The surface this binder covers is made mostly of strands, bordered by loops and helical segments, with aromatic side chains lying among charged and polar ones. It belongs to the NEAT domain of iron-regulated surface determinant protein C from Staphylococcus aureus.

Target sequence: ADSGTLNYEVYKYNTNDTSIANDYFNKPAKYIKKNGKLYVQITVNHSHWITGMSIEGHKENIISKNTAKDERTSEFEVSKLNGKIDGKIDVYIDEKVNGKPFKYDHHYNITYKFNGPTDVAG

Starting minibinder, 63 residues: NSLLEEEHFKFVIKLRRSGGRNARRQFRRFVRRLRRSFSDEDIDEVRRELKRTFPGMRSFFED

Predicted complex (target, then binder):
């Protein structure tokens, strides 16, 4: 099939250990094969905290937002649907916590572990 | 140092969720955990980042 669901997990960079970031990635993802290229579509929660994402050097292409749930879905071209692919996320939080300033502005390397169907990916 | 960044993020979110309650005790426990895997230099870097992230709580991140 040229589209379907895609199981995945987000690991700490270059490990097989689940990243704390994984909590912000809704499961499953979706995949699409079009024009000879592979794409994944990933939905994140806490969308206003996760201000940027890239997979394999490709910046997200935001395809939908659900403001009520604070979610967005982004599409990325990928080289494969099975195995590990490195990416980055940007986390920016600017709030008051108990009346005091809280500003968190960090950029993370992470590793996606995709477990797609074997009969689609080459 | 991506593993250190993971621990840092985890702690930041935990501290934020608690509203900063018992921040000094939370930080001391966090440092004890970090010492199992990270150098004093790495921990000092995290301390500096926490002071930037929570400027109203800088004294809580002292030894």
């Amino acid at each position: 099939a040229d589209s379907g669901t895609l199981n995945y997990e987000v690991y700490k960079y270059n490990t097989n250990d689940t990243s704390i970031a994984n909590d912000y990635f809704n499961k499953p993802a979706k995949y699409i094969k079009k024009n000879g290229k592979l794409y994944v579509q990933i939905t994140v929660n806490h969308s206003h905290w996760i201000t940027g994402m890239s997979i394999e050097g490709h910046k997200e292409n935001i395809i939908s937002k659900n403001t009520a749930k604070d979610e967005r879905t982004s599409e990325f071209e990928v080289s494969k649907l099975n195995g590990k692919i490195d990416g980055k996320i940007d986390v920016y939080i600017d709030e008051k916590v108990n009346g005091k300033p809280f500003k968190y502005d960090h950029h993370y390397n992470i590793t996606y572990k995709f477990n797609g169907p074997t009969d689609v990916a080459g | 140092n991506s593993l250190l960044e993971e621990e840092h993020f985890k702690f930041v979110i935990k501290l934020r969720r608690s509203g900063g309650r018992n921040a000094r005790r939370q930080f001391r426990r966090f440092v004890r955990r970090l010492r199992r895997s990270f150098s004093d230099e790495d921990i000092d870097e995290v301390r500096r980042e926490l002071k930037r992230t929570f400027p109203g709580m800088r004294s809580f991140f002292e030894d």

The binder meets the target mainly through its first helix, with help from its third helix and nearby loops. Each step edits the running best. All structures and binding effects here are predictions, not measurements, and may be mistaken.

## Step 1: Positions 6 and 12

What does E6->H/V12->F do to the first helix? By the model, it makes binding less likely. Binder E6 had rested against target K12 and hydrogen-bonded to S19 and the I20 backbone, while binder V12 touched target F102 and Y104. The variant has no reliable pose, so lost hydrogen bonds and crowding are only possible causes.

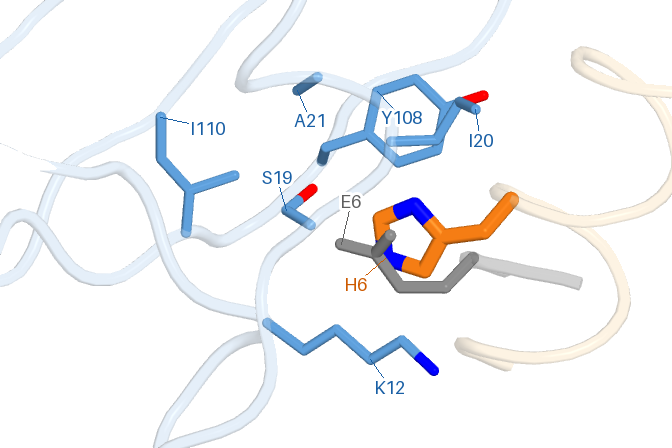
E6->H near target K12, S19 and I20, with the old side chain gray, the new one orange and target residues blue. The close-ups each come from a single predicted structure, whose polar contacts are dashed; the text goes by what most predictions agree on, which may be fewer bonds.

## Step 2: Positions 2 and 5

How does S2->D/E5->Q fare at the start of that helix? The design is predicted more likely to bind and becomes the running best. Binder position 2 still touches target Y13. Binder Q5 stays against target Y108 but trades glutamate's hydrogen bond to H106 for one to the H107 backbone. An amide can donate a hydrogen bond where a carboxylate cannot, which may help, though this step does not separate the edits.

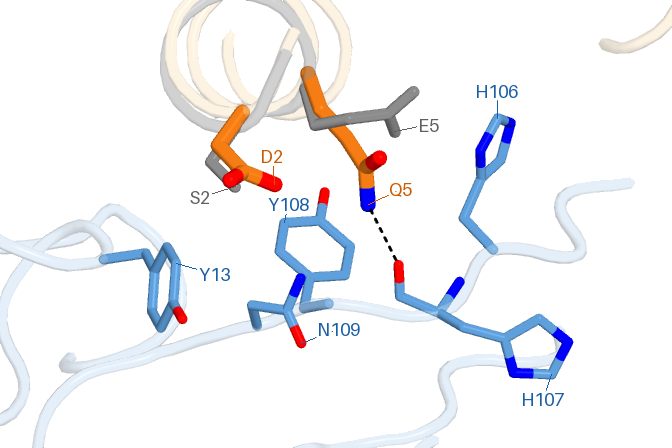
S2->D/E5->Q beside target Y13, H106, H107 and Y108.

## Step 3: Position 16

Does R16->W suit the helix's far end? The model rates it less likely to bind. Tryptophan keeps arginine's contacts with target W49, V97 and F102, but the salt bridge to E95 becomes a hydrogen bond. Binder G19 also loses its bond to target N98, although binder M57 reaches target K100. Packing apparently cannot replace the charge pairing.

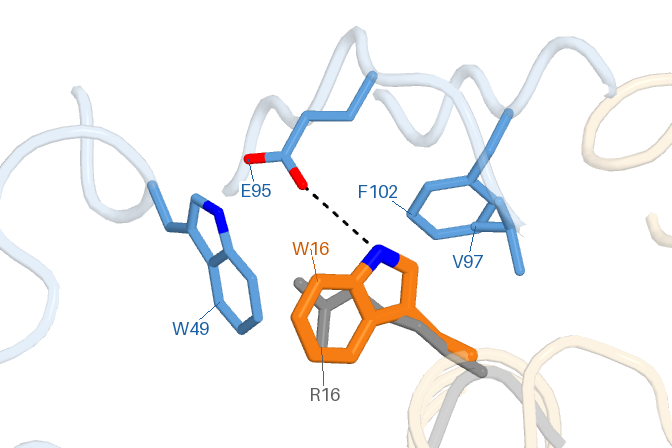
R16->W among target W49, E95, V97 and F102.

## Step 4: Positions 9 and 16

What about shorter side chains, F9->V/R16->N? Binding becomes far less likely in the model, which cannot place the binder with confidence. Binder F9 had nestled among target I20, Y24, Y104 and Y108. Valine probably underfills that space, and neutral asparagine cannot form a salt bridge with target E95. Either or both could be responsible.

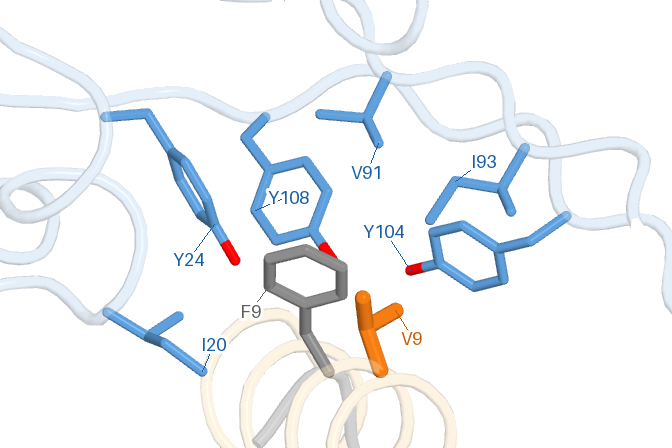
F9->V amid target I20, Y24, Y104 and Y108.

## Step 5: Position 20

What follows from G20->L, in the loop after the first helix? This design is more likely to bind, by the model, and is carried forward. Glycine made no lasting contact, whereas leucine lies against target V97 and K100, and binder M57 now meets K100 too. The gain plausibly comes from covering the valine and the lysine's hydrocarbon stem.

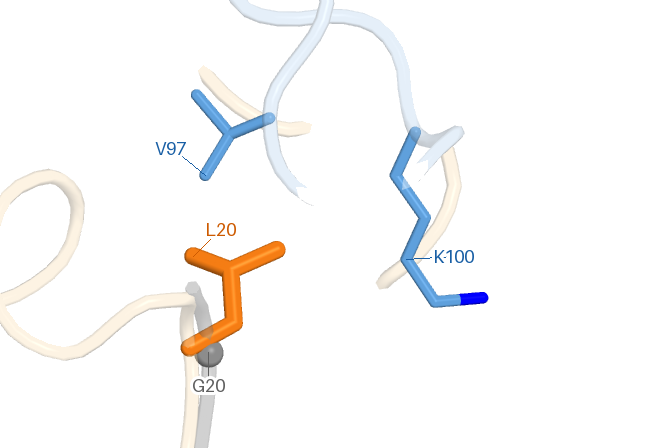
G20->L beside target V97 and K100.

## Step 6: Positions 16 and 19

Are aromatic rings welcome with R16->F/G19->Y? The prediction is that binding is far less likely. Phenylalanine removes the charge that paired with target E95, and tyrosine adds bulk where binder G19 only grazed target V97 and N98. The loop may also need glycine's flexibility, but there is no dependable pose to check.

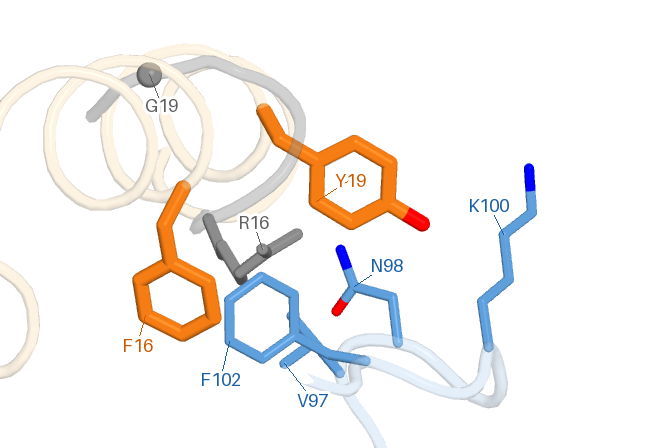
R16->F/G19->Y near target V97, N98, K100 and F102, with the old binder laid onto the new pose.

## Step 7: Positions 5 and 53

What happens with Q5->E/T53->I, spanning the first and third helices? The modelled chance of binding falls. Binder I53 keeps the backbone hydrogen bond to target K103 and extends its packing from F102 to K103 and Y104. Binder E5 switches from the target's H107 backbone back to H106, and binder L3 and H8 lose contacts. This fits a preference for glutamine, though isoleucine may share the blame.

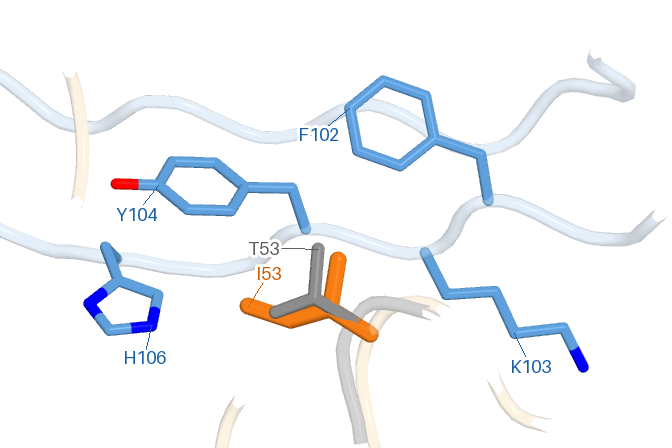
T53->I beside target F102, K103 and Y104.

## Step 8: Positions 5 and 9

How does Q5->N/F9->W compare? It is less likely to bind, by the model. Binder W9 reaches further, adding target A21 and I89, but the shorter N5 loses the bond to the target's H107 backbone. Binder D2, L3 and E49 also give up contacts. The larger ring may displace the helix, or the shorter amide may loosen it.

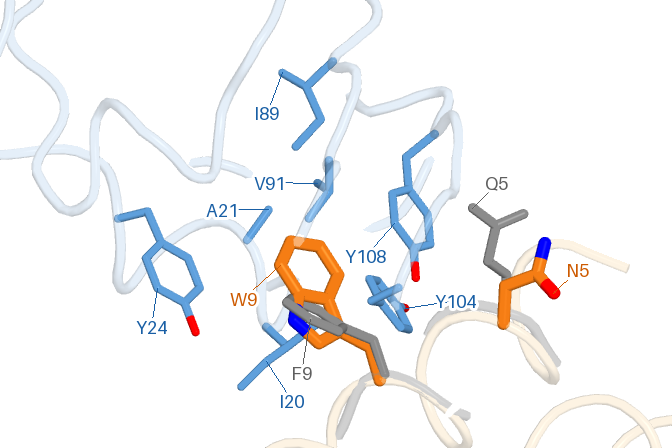
Q5->N/F9->W near target I20, A21, Y24, I89 and Y108.

## Step 9: Positions 6 and 20

Where does E6->Y/L20->K lead? To a design computed to be far less likely to bind, with no trustworthy pose. Tyrosine replaces the carboxylate that bonded to target S19 and the I20 backbone, and lysine brings positive charge where leucine covered target V97 and K100. Both are plausible liabilities.

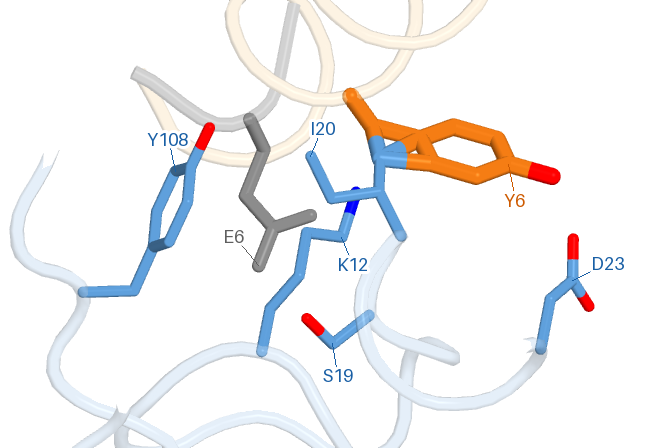
E6->Y near target K12, S19 and I20.

## Step 10: Position 2

Does the reversal D2->S matter? The predicted likelihood of binding is about the same, and the running best keeps D2. Serine still touches target Y13 but lacks the hydrogen bond that aspartate by now makes to N109. That bond seems dispensable, suggesting that binder Q5 supplied the gain in step 2.

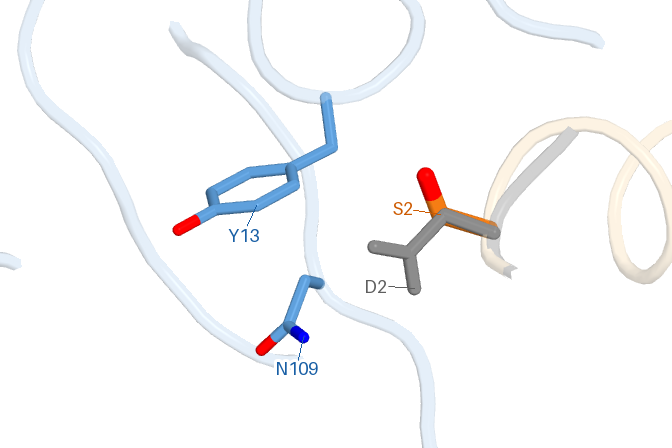
D2->S beside target Y13 and N109.

## Step 11: Position 55

What does P55->M do just beyond the third helix? It lowers the predicted chance of binding. Proline sat against target P101, which methionine scarcely reaches. Binder T53 gains contacts with target K103 and Y104, but binder L3 and K10 lose theirs with target K12 and I20. Proline's rigid ring may help seat the binder.

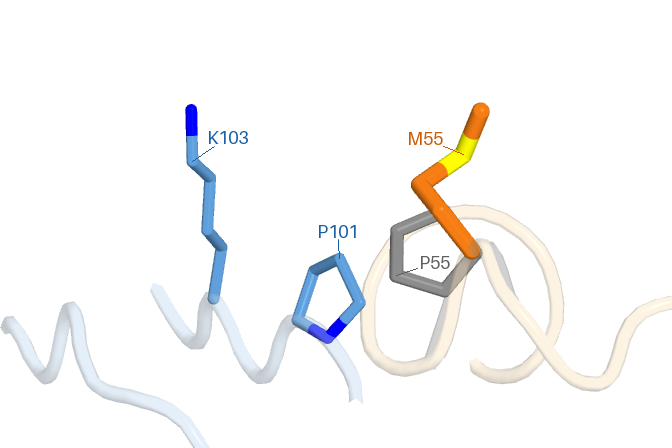
P55->M near target P101 and K103.

## Step 12: Position 12

Is there room for V12->M? The model finds binding about as likely as before, so valine stays. Both side chains lie on target F102 and Y104. Binder D2 gains contacts around target Y108 and N109 while binder Q5, H8 and F9 lose some, perhaps an even trade.

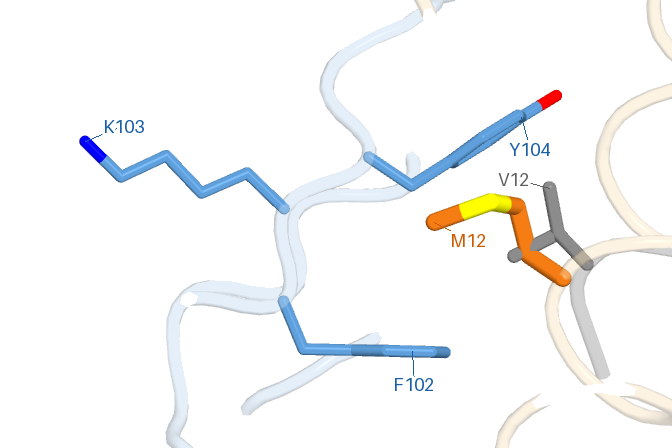
V12->M beside target F102 and Y104.

## Step 13: Positions 13 and 44

What comes of I13->M/D44->R? By the model, the design is more likely to bind, and both edits are kept. Binder M13 touches target W49 as isoleucine did, and position 44, in the third helix, has no steady target contact before or after. Binder R16 gains packing against target E95, while binder F9 leaves target V91. These shifts neither explain the gain nor assign it to one edit.

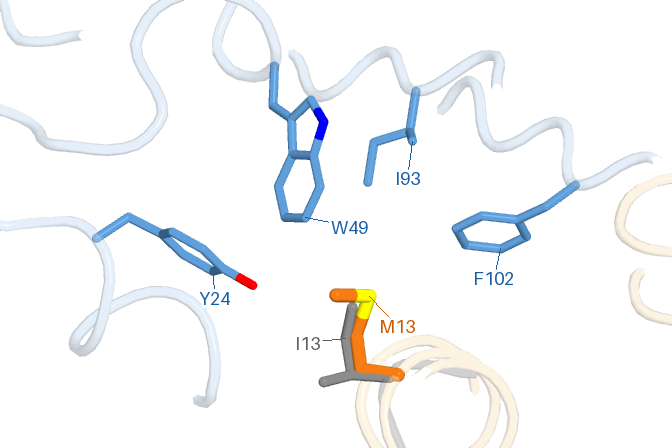
I13->M near target Y24, W49, I93 and F102.

## Step 14: Position 60

What is the effect of F60->A in the binder's tail? Binding is predicted to be more likely, making this the running best. Neither side chain holds a contact with the target. Binder T53 picks up target Y104, and binder R16 loses its packing on target E95 but retains the salt bridge. The contacts leave the benefit unexplained.

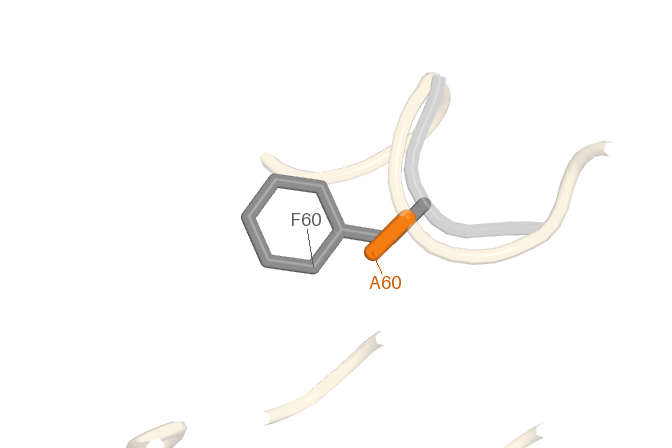
F60->A, with no target residue close enough to draw.

## Step 15: A ring at position 20

How does L20->F sit in the loop? It leaves the design less likely to bind, by the model. Phenylalanine still covers target V97 and K100, but binder T53 loses target Y104. Leucine's smaller, branched shape may fit better than a flat ring.

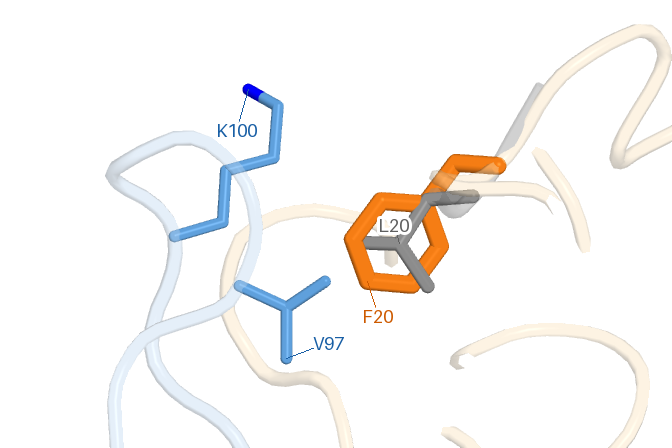
L20->F beside target V97 and K100.

## Step 16: Positions 2 and 20

What about D2->Y/L20->Q? The computed likelihood of binding drops. Binder Y2 still meets target Y13 and bonds to N109. Binder Q20 stays on target K100 but swaps packing on V97 for a hydrogen bond to its backbone, while binder L3, H8 and M57 lose contacts. Reduced nonpolar cover is a reasonable explanation, though neither edit is tested alone.

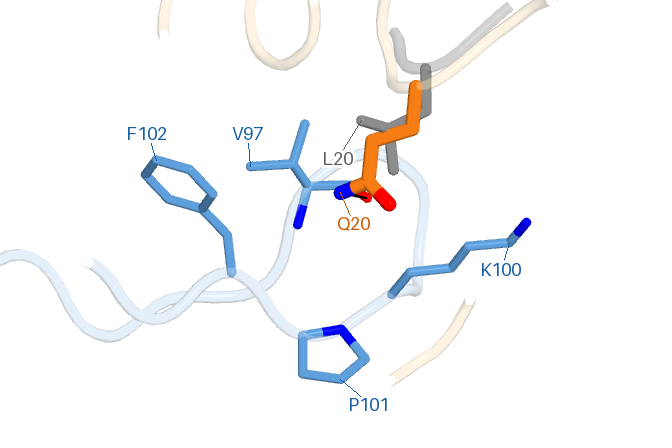
L20->Q near target V97 and K100.

## Step 17: Position 54

What does F54->V change after the third helix? The model makes this design less likely to bind. Valine still touches target F102, but presumably offers it less surface than a ring does. Binder E49 also loses its hydrogen bond to target H106, and new first-helix contacts with target I20, A21 and I93 apparently do not compensate.

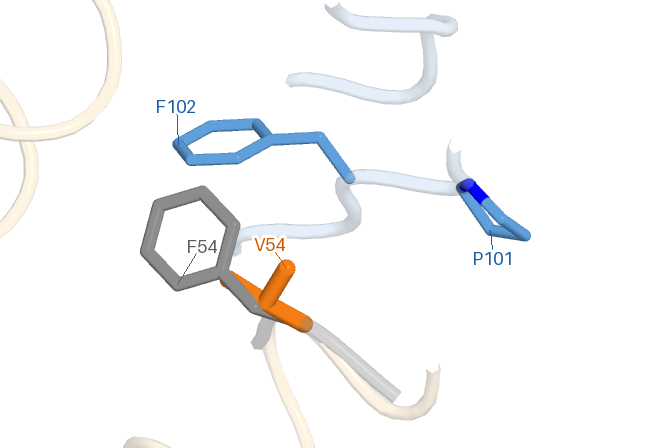
F54->V beside target P101 and F102.

## What the predictions favor

The best design comes from step 14 and carries S2->D/E5->Q/I13->M/G20->L/D44->R/F60->A. By the model, it is far more likely to bind than the start, and its interface is confidently predicted.

Final sequence: NDLLQEEHFKFVMKLRRSGLRNARRQFRRFVRRLRRSFSDEDIREVRRELKRTFPGMRSAFED

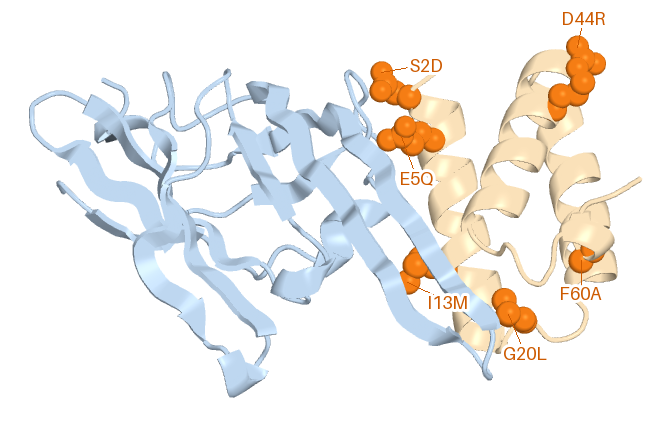
The whole final complex, with the target pale blue, the binder pale orange and side chains that differ from the start as orange spheres.

The predictions favor a first helix with a nonpolar middle: phenylalanine at 9 among target I20, Y24, Y104 and Y108, valine or methionine at 12 on target F102 and Y104, and a nonpolar side chain at 13 on target W49. Polar anchors flank it, with glutamine at 5 for the target's H107 backbone, glutamate at 6 for target S19 and I20, and arginine at 16 for target E95. Binder position 2 accepts serine or aspartate.

Beyond that helix, they favor glycine at 19 and leucine at 20 over target V97, N98 and K100. Binder T53 pairs backbones with target K103, and binder F54 and P55 cover target F102 and P101.

The preferences at binder positions 5, 6, 9 and 19 rest on paired edits and are less certain. The clearest things to avoid, by the model, are trading the charge at 16 for an aromatic ring, leaving 20 bare or giving it a ring, shrinking F54, and replacing P55 with a long, flexible side chain.